This lesson is about a small protein, 81 residues long, that is designed to bind a DJ-1/PfpI domain-containing protein from Mesangiospermae, the main group of flowering plants. The sequence used may be only one domain of that protein. No binding has been measured here: every structure and every outcome below is computed by a prediction model.

The target: MPGSVRLRDNEILQRIMVRQAEEKRLYRAICAAPAVVLMPWGLHKGRKITCHPSFIGDLPTFRAVESNVQVSGELTTSRGPGTAFQFALSFVEQLFGPHAVEDVESTLC

The site is largely greasy. Target helices offer Phe85, Phe91, Leu95 and Phe96, with Asp103 as a charged spot nearby. Beside them runs a target strand, Tyr27 to Ile30, with an exposed backbone that another strand can pair with. The binder lays its first strand along that edge and its first helix across the phenylalanines.

The starting binder: QNPIIIDIIAIAKSEGARKYAIRDIKLMLRVLKKALDKYGDDDDGFEALISLPVDSPDDAREILREAAKLSKYLRRLLILN

Each step edits the best design so far, which at first is this starting binder.

## Step 1: Pro3Phe, Val31Ala, Leu36Glu

Q: In the binder, strand residue Pro3 only grazes target Leu95. On the first helix, Val31 sits against Phe85, Ala88 and Leu108, and Leu36 against Phe96. What would you expect if Pro3Phe, Val31Ala and Leu36Glu were applied together and tested against the target?

A: Expect much weaker binding, by prediction; the starting design stays the best. The model finds no placement it trusts, so there are no new contacts to read. A likely contributor is Leu36Glu, which puts a charge where a greasy side chain met Phe96, but the three edits can't be separated.

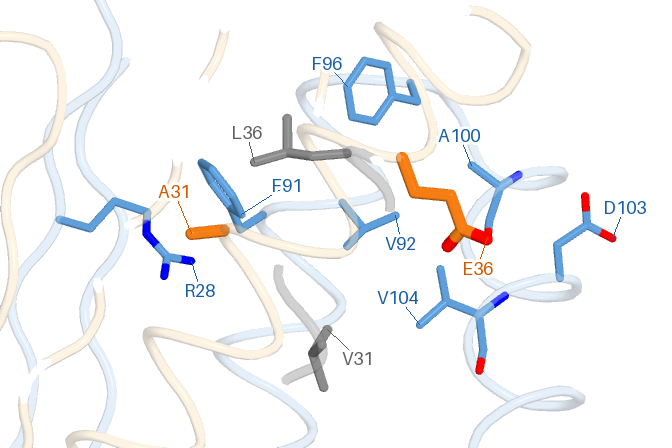
Val31Ala and Leu36Glu laid onto the earlier design's pose, with old side chains gray, new ones orange and target residues such as Phe96 and Val104 blue. These views use one predicted model apiece and draw its polar contacts as dashes; only those that persist from model to model count as bonds in the text.

## Step 2: Ile5Trp, Asp7Glu, Asn81Asp

Q: Binder Ile5 packs against target Phe91 and Leu95, Asp7 forms a salt bridge with Arg28, and Asn81, near the binder's end, makes a backbone hydrogen bond to Arg6. Weaker or stronger: the binder with Ile5Trp, Asp7Glu and Asn81Asp?

A: Much weaker, the model predicts, and the starting design is kept. Again the pose is too uncertain to interpret. Tryptophan is far bulkier than isoleucine and may not fit, though the other two edits could share the blame.

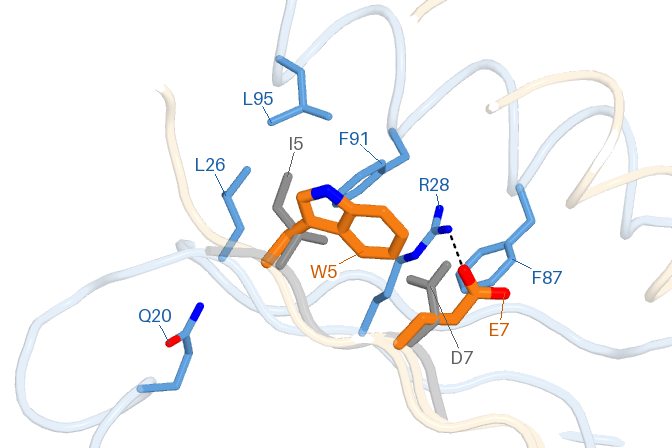
Ile5Trp and Asp7Glu, near target residues Arg28, Phe91 and Leu95.

## Step 3: Ile11Val

Q: Ile11 sits in a binder loop and has no steady partner on the target. Would Ile11Val be considered an affinity-maturing change?

A: No, predicted affinity stays about flat, and the edit is not carried forward. Val11 makes only slight contact with target Cys31. Trimming a side chain that was doing little probably costs little.

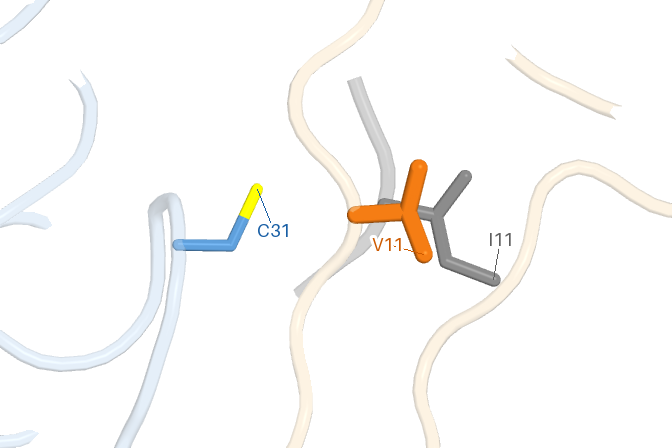
Ile11Val, beside target Cys31.

## Step 4: Val31Trp

Q: Back to the helix, where Val31 rests against target Phe85, Ala88 and Leu108. Is Val31Trp, on its own, a gain-of-affinity substitution?

A: No, it is predicted to reduce affinity greatly, and Val31 stays. The model no longer settles on a clear pose. With a single edit the cause is easier to place: tryptophan is probably too large for the space valine fills.

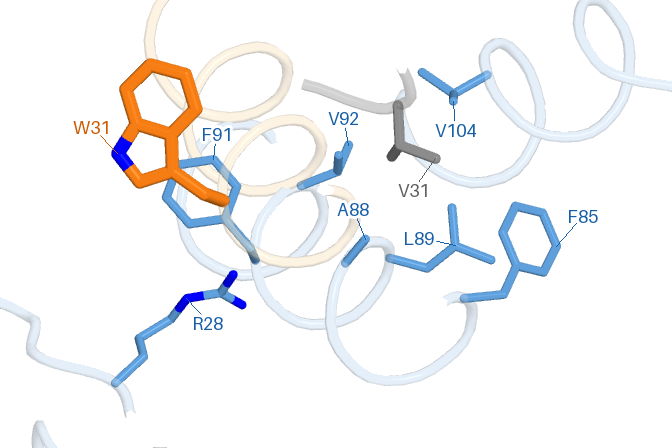
Val31Trp laid onto the earlier design's pose, near target residues Phe85, Ala88 and Val104.

## Step 5: Ile4Asn, Ile6Leu, Tyr39Ile

Q: Ile4 makes a backbone hydrogen bond to target Gln20. Ile6 packs on Ile16, Met17 and Gln20 and pairs, backbone to backbone, with Arg28. Tyr39, on the helix, packs on Phe96, Ala100 and Asp103 and hydrogen-bonds to Asp103. Is binding lost with Ile4Asn, Ile6Leu and Tyr39Ile?

A: Yes, binding is predicted to decline sharply, and the edits are dropped. No dependable pose remains. Isoleucine has no polar group with which to replace tyrosine's hydrogen bond to Asp103, which may be part of the story.

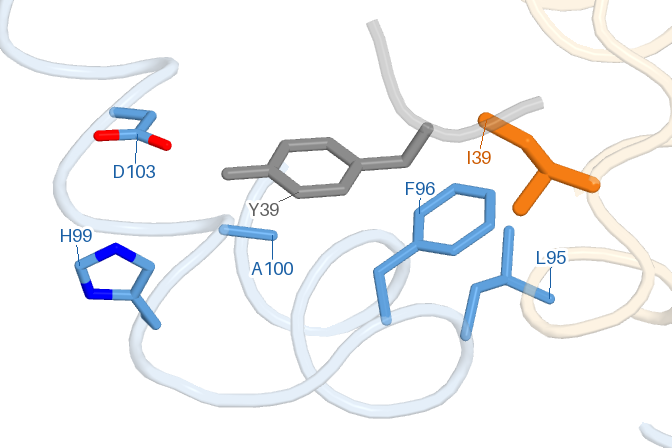
Tyr39Ile laid onto the earlier design's pose, near target residues Phe96, Ala100 and Asp103.

## Step 6: Ala35Val

Q: Ala35 is a small helix residue tucked against target Val92 and Phe96. Estimate whether Ala35Val improves, impairs or maintains binding.

A: It likely impairs binding, and by a large margin in the prediction; Ala35 stays. The model loses confidence in how the partners dock. Valine is only modestly larger, so the fit here is probably tight.

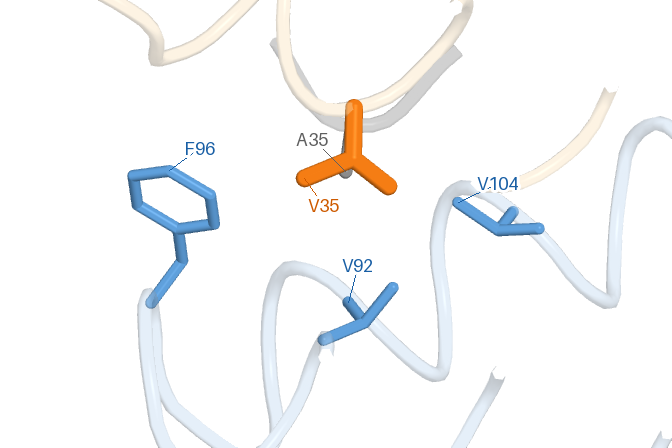
Ala35Val, near target residues Val92, Phe96 and Val104.

## Step 7: Ile6Ala, Asp7Asn, Leu27Asp

Q: Ile6 packs on target Ile16, Met17 and Gln20, Asp7 holds its salt bridge with Arg28, and Leu27 packs on Phe85. What would you expect if Ile6Ala, Asp7Asn and Leu27Asp were made together?

A: Expect far weaker binding, going by the model, with nothing carried forward. No credible pose emerges. Each edit removes something plausible: greasy bulk at 6, a charge at 7, and at 27 a greasy side chain replaced by a charged one. Their shares remain unknown.

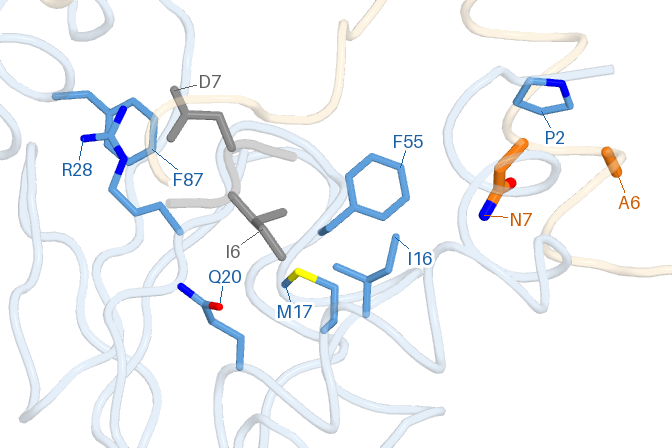
Ile6Ala and Asp7Asn laid onto the earlier design's pose, near target residues Met17, Gln20 and Arg28.

## Step 8: Leu36Phe

Q: Leu36, on the helix, packs on target Phe96. Weaker or stronger: the binder with Leu36Phe?

A: Much stronger, as predicted, so this becomes the best design so far. Phe36 keeps Phe96 and adds Leu95. Elsewhere, binder Phe46 now meets Phe91 and Leu78 meets Leu13. A larger, aromatic side chain probably covers more of this greasy patch.

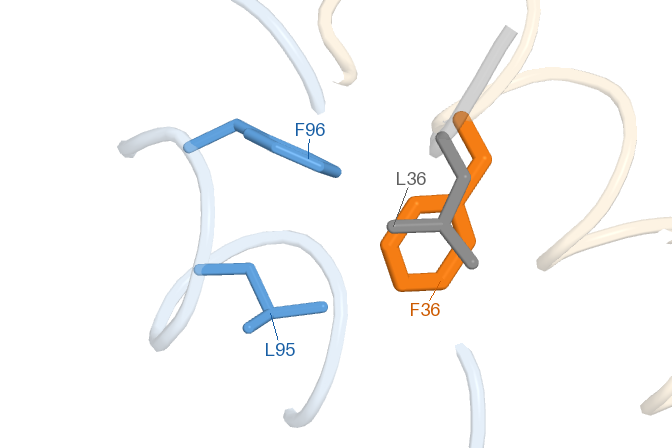
Leu36Phe, against target Leu95 and Phe96.

## Step 9: Leu49Tyr

Q: Leu49, on the binder's second strand, packs on target Leu13. Would Leu49Tyr be considered an affinity-maturing change?

A: Yes, predicted affinity improves, and Tyr49 joins Phe36 in the best design so far. Yet Tyr49 touches the same Leu13, while Ser51 loses its hydrogen bond to the backbone of Gly3 and Leu78 lets go of Leu13. The listed contacts don't explain the gain.

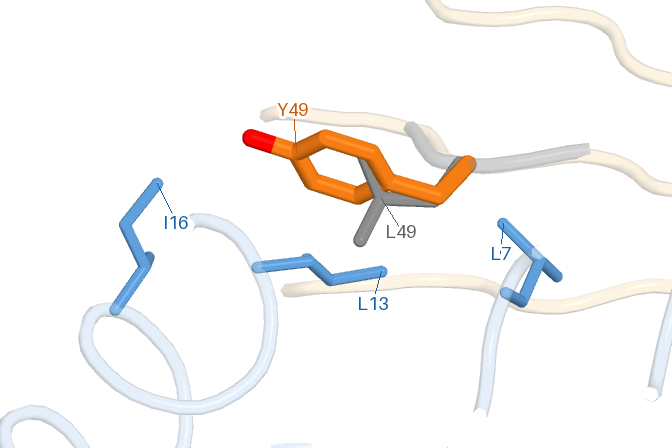
Leu49Tyr, near target residues Leu7, Leu13 and Ile16.

## Step 10: Asp7Asn, Ile11Leu, Lys38Pro

Q: In the current best, Asp7 packs on target Leu7 and Ala33, Ile11 on His52 and Phe55, and Lys38 forms a salt bridge with Asp103. Is the set Asp7Asn, Ile11Leu and Lys38Pro a gain of affinity?

A: No, it is predicted to reduce affinity severely, and the best design stands. The pose can't be trusted. Proline tends to disrupt helices and can't supply lysine's charge, so Lys38Pro is a reasonable suspect, though not an isolated one.

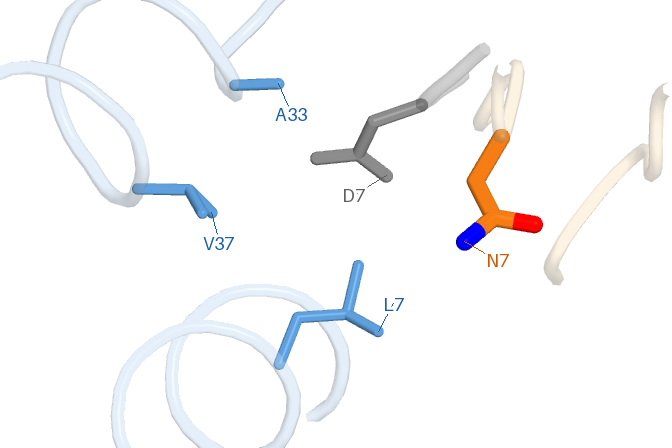
Asp7Asn laid onto the earlier design's pose, near target residues Leu7, Ala33 and Val37.

## Step 11: Asp24Gln

Q: Asp24, early in the helix, packs on target Ala84. Is binding lost with Asp24Gln?

A: No, it's about preserved, the model suggests, and the edit is not adopted. Gln24 swaps Ala84 for Pro81, packing on it and hydrogen-bonding to its backbone, while binder Tyr20 and Ala21 also reach Pro81. More contacts, then, but no clear predicted benefit.

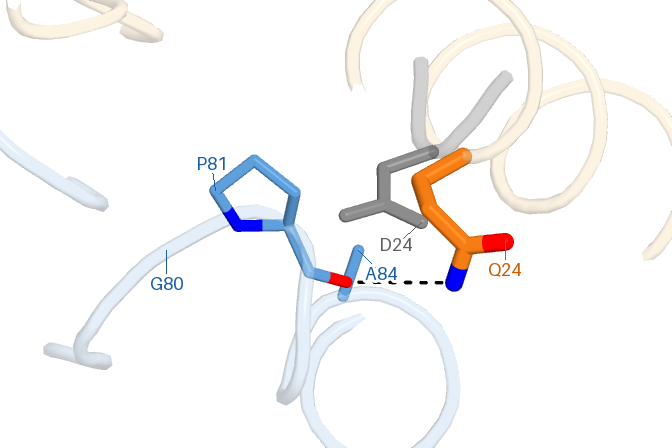
Asp24Gln, near target residues Gly80, Pro81 and Ala84.

## Step 12: Ile4Val

Q: Ile4 now lies only lightly against target Gln20, Leu26 and Arg28. Estimate whether Ile4Val improves, impairs or maintains binding.

A: It likely maintains it, by prediction, and Ile4 stays in the best design. Val4 makes a backbone hydrogen bond to Gln20, and binder Ala10 pairs with Ile30. Valine is a similar greasy residue, just slightly smaller, which fits a small effect.

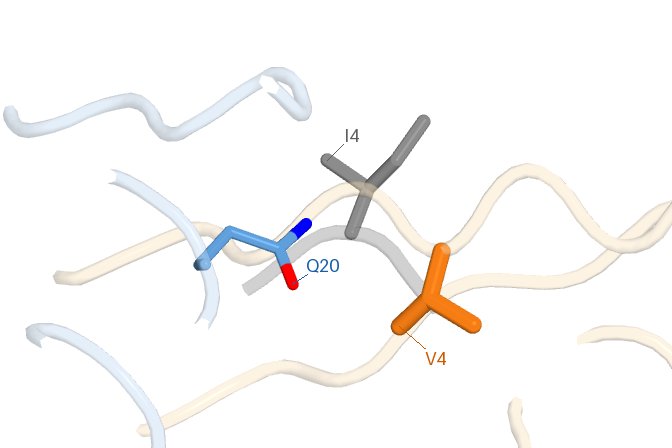
Ile4Val, with the old binder laid onto the new pose, near target Gln20.

## Step 13: Ile9Gly, Asp24Gln, Tyr39His

Q: Ile9, in a loop, packs on target Ser4 and Ala32. Asp24 packs on Ala84. Tyr39 packs on Phe96 and Ala100 and hydrogen-bonds to Asp103. What would you expect if Ile9Gly, Asp24Gln and Tyr39His were combined?

A: Expect much stronger binding, in the model's view; all three edits enter the best design so far. Gly9 merely brushes Ser4, Gln24 takes up Pro81, and His39 keeps all of Tyr39's contacts. Binder Asn2 gains Phe91, and Pro3 gains Met17 and Gln20. Asp24Gln alone did little, so the gain probably rests on another edit or on the combination.

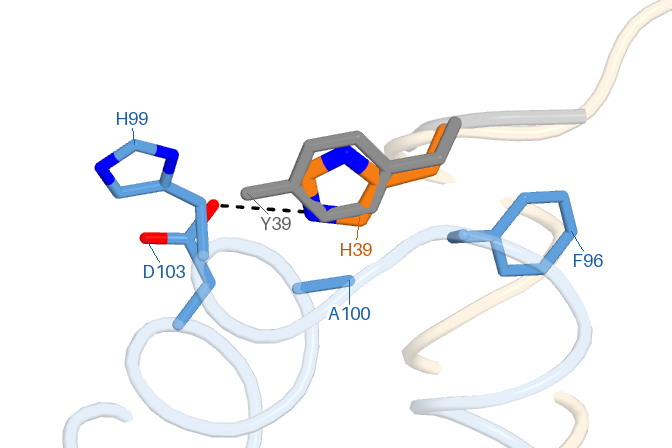
Tyr39His, near target residues Phe96, His99, Ala100 and Asp103.

## Step 14: Phe36Leu, His39Tyr, Val54Pro

Q: Two positions now go back to their original residues. Phe36 packs on target Leu95 and Phe96, His39 packs on Phe96 and Ala100 and bonds to Asp103, and loop residue Val54 has no steady contact. Weaker or stronger: the binder with Phe36Leu, His39Tyr and Val54Pro?

A: Neither, to a close approximation, says the prediction, and the best design is unchanged. Leu36 loses Leu95, but Tyr39 keeps the Asp103 bond and adds His99, and Pro54 packs on Pro2. Losses and gains may offset one another.

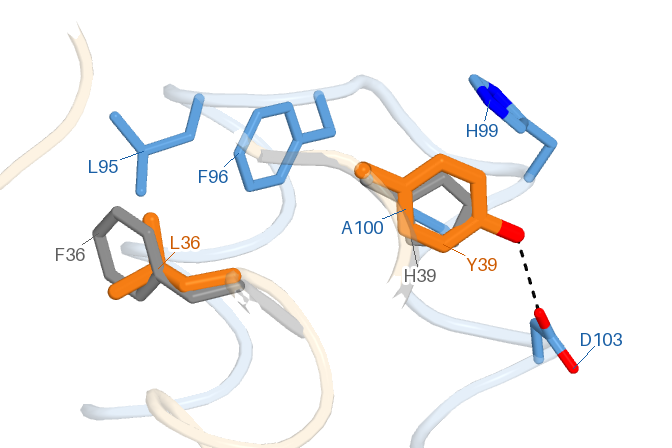
His39Tyr and Phe36Leu, near target residues Leu95, Phe96 and Asp103.

## Step 15: His39Asn, Asp44Leu, Asn81Leu

Q: His39 packs on target Phe96 and Ala100 and bonds to Asp103, loop residue Asp44 packs on Phe96, and Asn81 makes a backbone hydrogen bond to Arg6. Would His39Asn, Asp44Leu and Asn81Leu together mature affinity?

A: No, they are predicted to erode it, and the best design is kept. Asn39 holds only Phe96, while Leu44 and Leu81 keep their predecessors' contacts. The lost link to Asp103 is the likeliest culprit, though the edits came as a set.

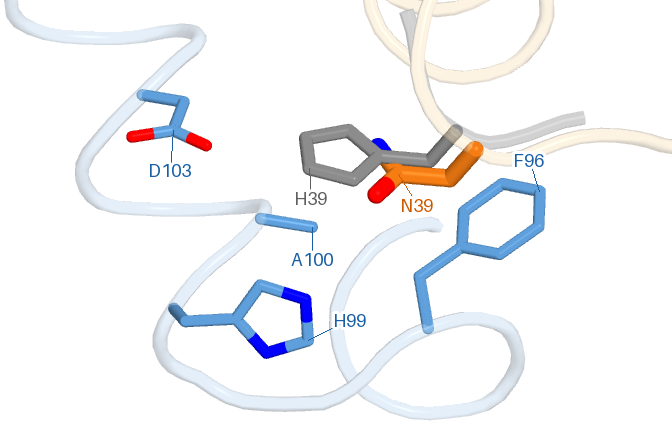
His39Asn, near target residues Phe96, His99, Ala100 and Asp103.

## Step 16: Asp7Arg, Ile11Phe, Phe36Tyr

Q: Asp7 now hydrogen-bonds to target Ser4, packs on Ala32 and Ala33, and pairs by backbone with Ile30 and Ala32. Ile11 packs on Cys31, His52 and Phe55, and Phe36 on Leu95 and Phe96. Is this trio, Asp7Arg, Ile11Phe and Phe36Tyr, a gain-of-affinity change?

A: No, predicted affinity falls a long way, and none is kept. Arg7 turns to Leu13, Val37 and Trp41 and pairs with Arg28 and Ile30 instead. Phe11 keeps only light contact with Cys31 and His52, while Tyr36 holds both of its partners. Reversing the charge at 7 probably hurts, but it isn't tested alone.

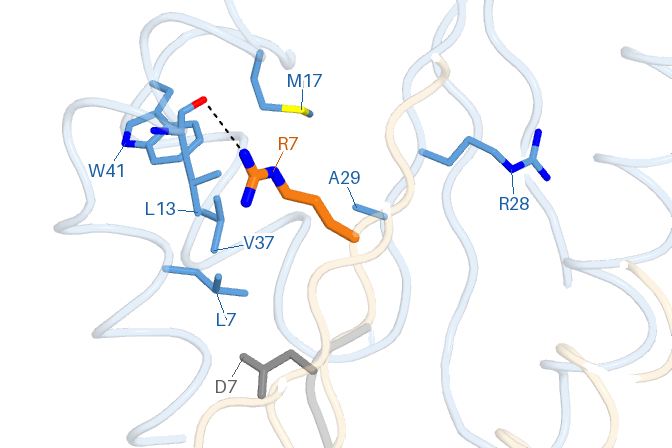
Asp7Arg, with the old binder laid onto the new pose, near target residues Leu13, Arg28, Val37 and Trp41.

## Step 17: Tyr20Glu

Q: Tyr20, at the start of the helix, packs on target Pro81 and Gly82. Is binding lost with Tyr20Glu?

A: Yes, binding is predicted to decline, and Tyr20 stays. Glu20 finds no steady partner, and Gln24 loses its bond to the Pro81 backbone. A few contacts appear elsewhere, without making up for it. Glutamate lacks the ring that covered Pro81, a probable reason.

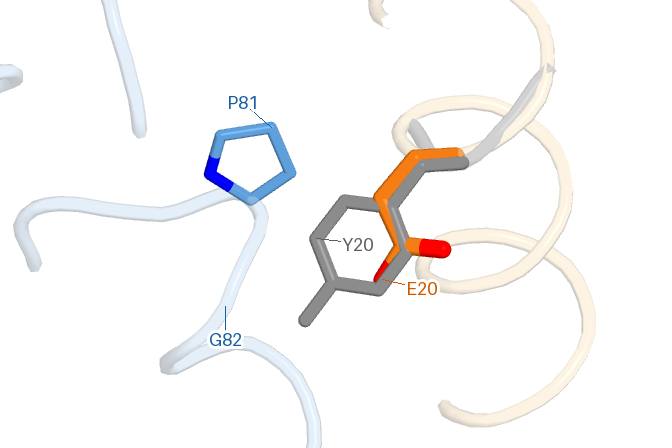
Tyr20Glu, near target residues Pro81 and Gly82.

## Step 18: Pro3Val

Q: Pro3 packs on target Met17, Gln20 and Tyr27 and forms backbone hydrogen bonds with Arg28. Estimate whether Pro3Val improves, impairs or maintains binding.

A: It likely impairs binding, according to the model, and Pro3 is retained. Val3 keeps Met17, Gln20 and the backbone pairing with Arg28, but gives up Tyr27 and one further hydrogen bond to Arg28. Those losses may account for the drop.

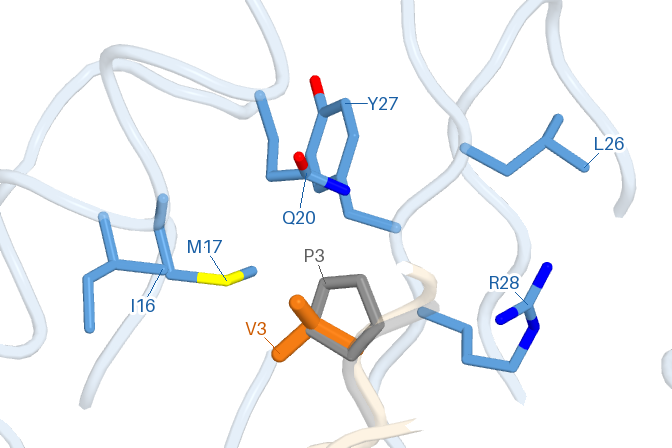
Pro3Val, near target residues Met17, Gln20, Tyr27 and Arg28.

## Step 19: Gln1Ser

Q: Gln1, the binder's first residue, makes a backbone hydrogen bond to target Gln20. What would you expect if Gln1Ser were applied?

A: Expect roughly unchanged binding, by prediction, with Gln1 kept. Ser1 makes the same bond, and Ile4 picks up Phe91. Since the bond comes from the backbone, the side chain probably matters little.

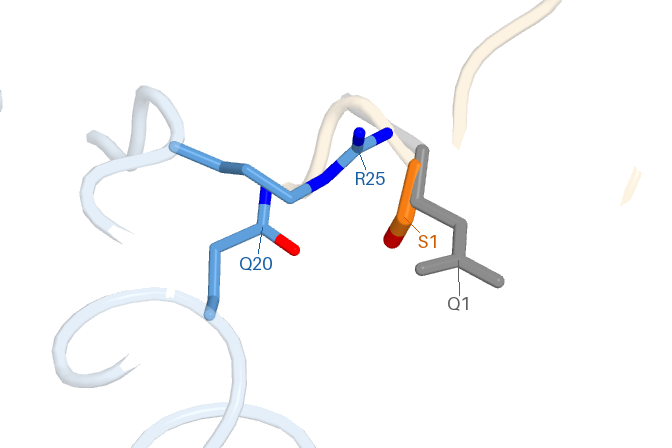
Gln1Ser, near target residues Gln20 and Arg25.

## What this target wants

The overall best is the design from step 13, carrying Ile9Gly, Asp24Gln, Leu36Phe, Tyr39His and Leu49Tyr. It is predicted to bind far better than the start.

The final binder: QNPIIIDIGAIAKSEGARKYAIRQIKLMLRVLKKAFDKHGDDDDGFEAYISLPVDSPDDAREILREAAKLSKYLRRLLILN

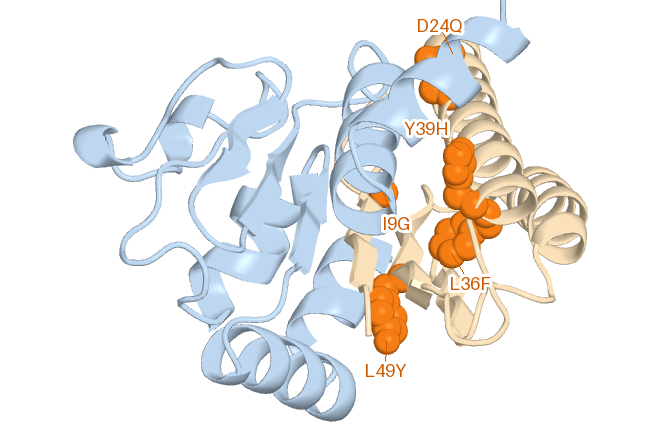
The whole final complex, target pale blue and binder pale orange, with side chains that differ from the start shown as orange spheres.

The predictions favor a helix that lays greasy side chains over the target's phenylalanines. Position 35 wants to stay small, and 31 medium-sized: single edits to something larger cost dearly at both. Position 36 wants a greasy side chain, and phenylalanine helps when tested alone, although the return to leucine within a set costs little. Position 39 seems to want a ring that can also bond to Asp103, as tyrosine and histidine do; isoleucine and asparagine fare worse, though only in sets. Lys38 offers Asp103 a matching charge, and Tyr20 covers Pro81.

Along the first strand, the predictions favor Pro3 and the backbone pairing with the target's edge. Asp7 is best left alone, since every set that changes it does far worse, though it is never tested by itself. Positions 1 and 4 tolerate mild edits, as does 11 when isoleucine becomes valine. Tyrosine at 49 helps for reasons the contacts don't show.

What to avoid, then, is extra bulk at 31 and 35, and, more tentatively, charge facing the greasy patch or proline within the helix.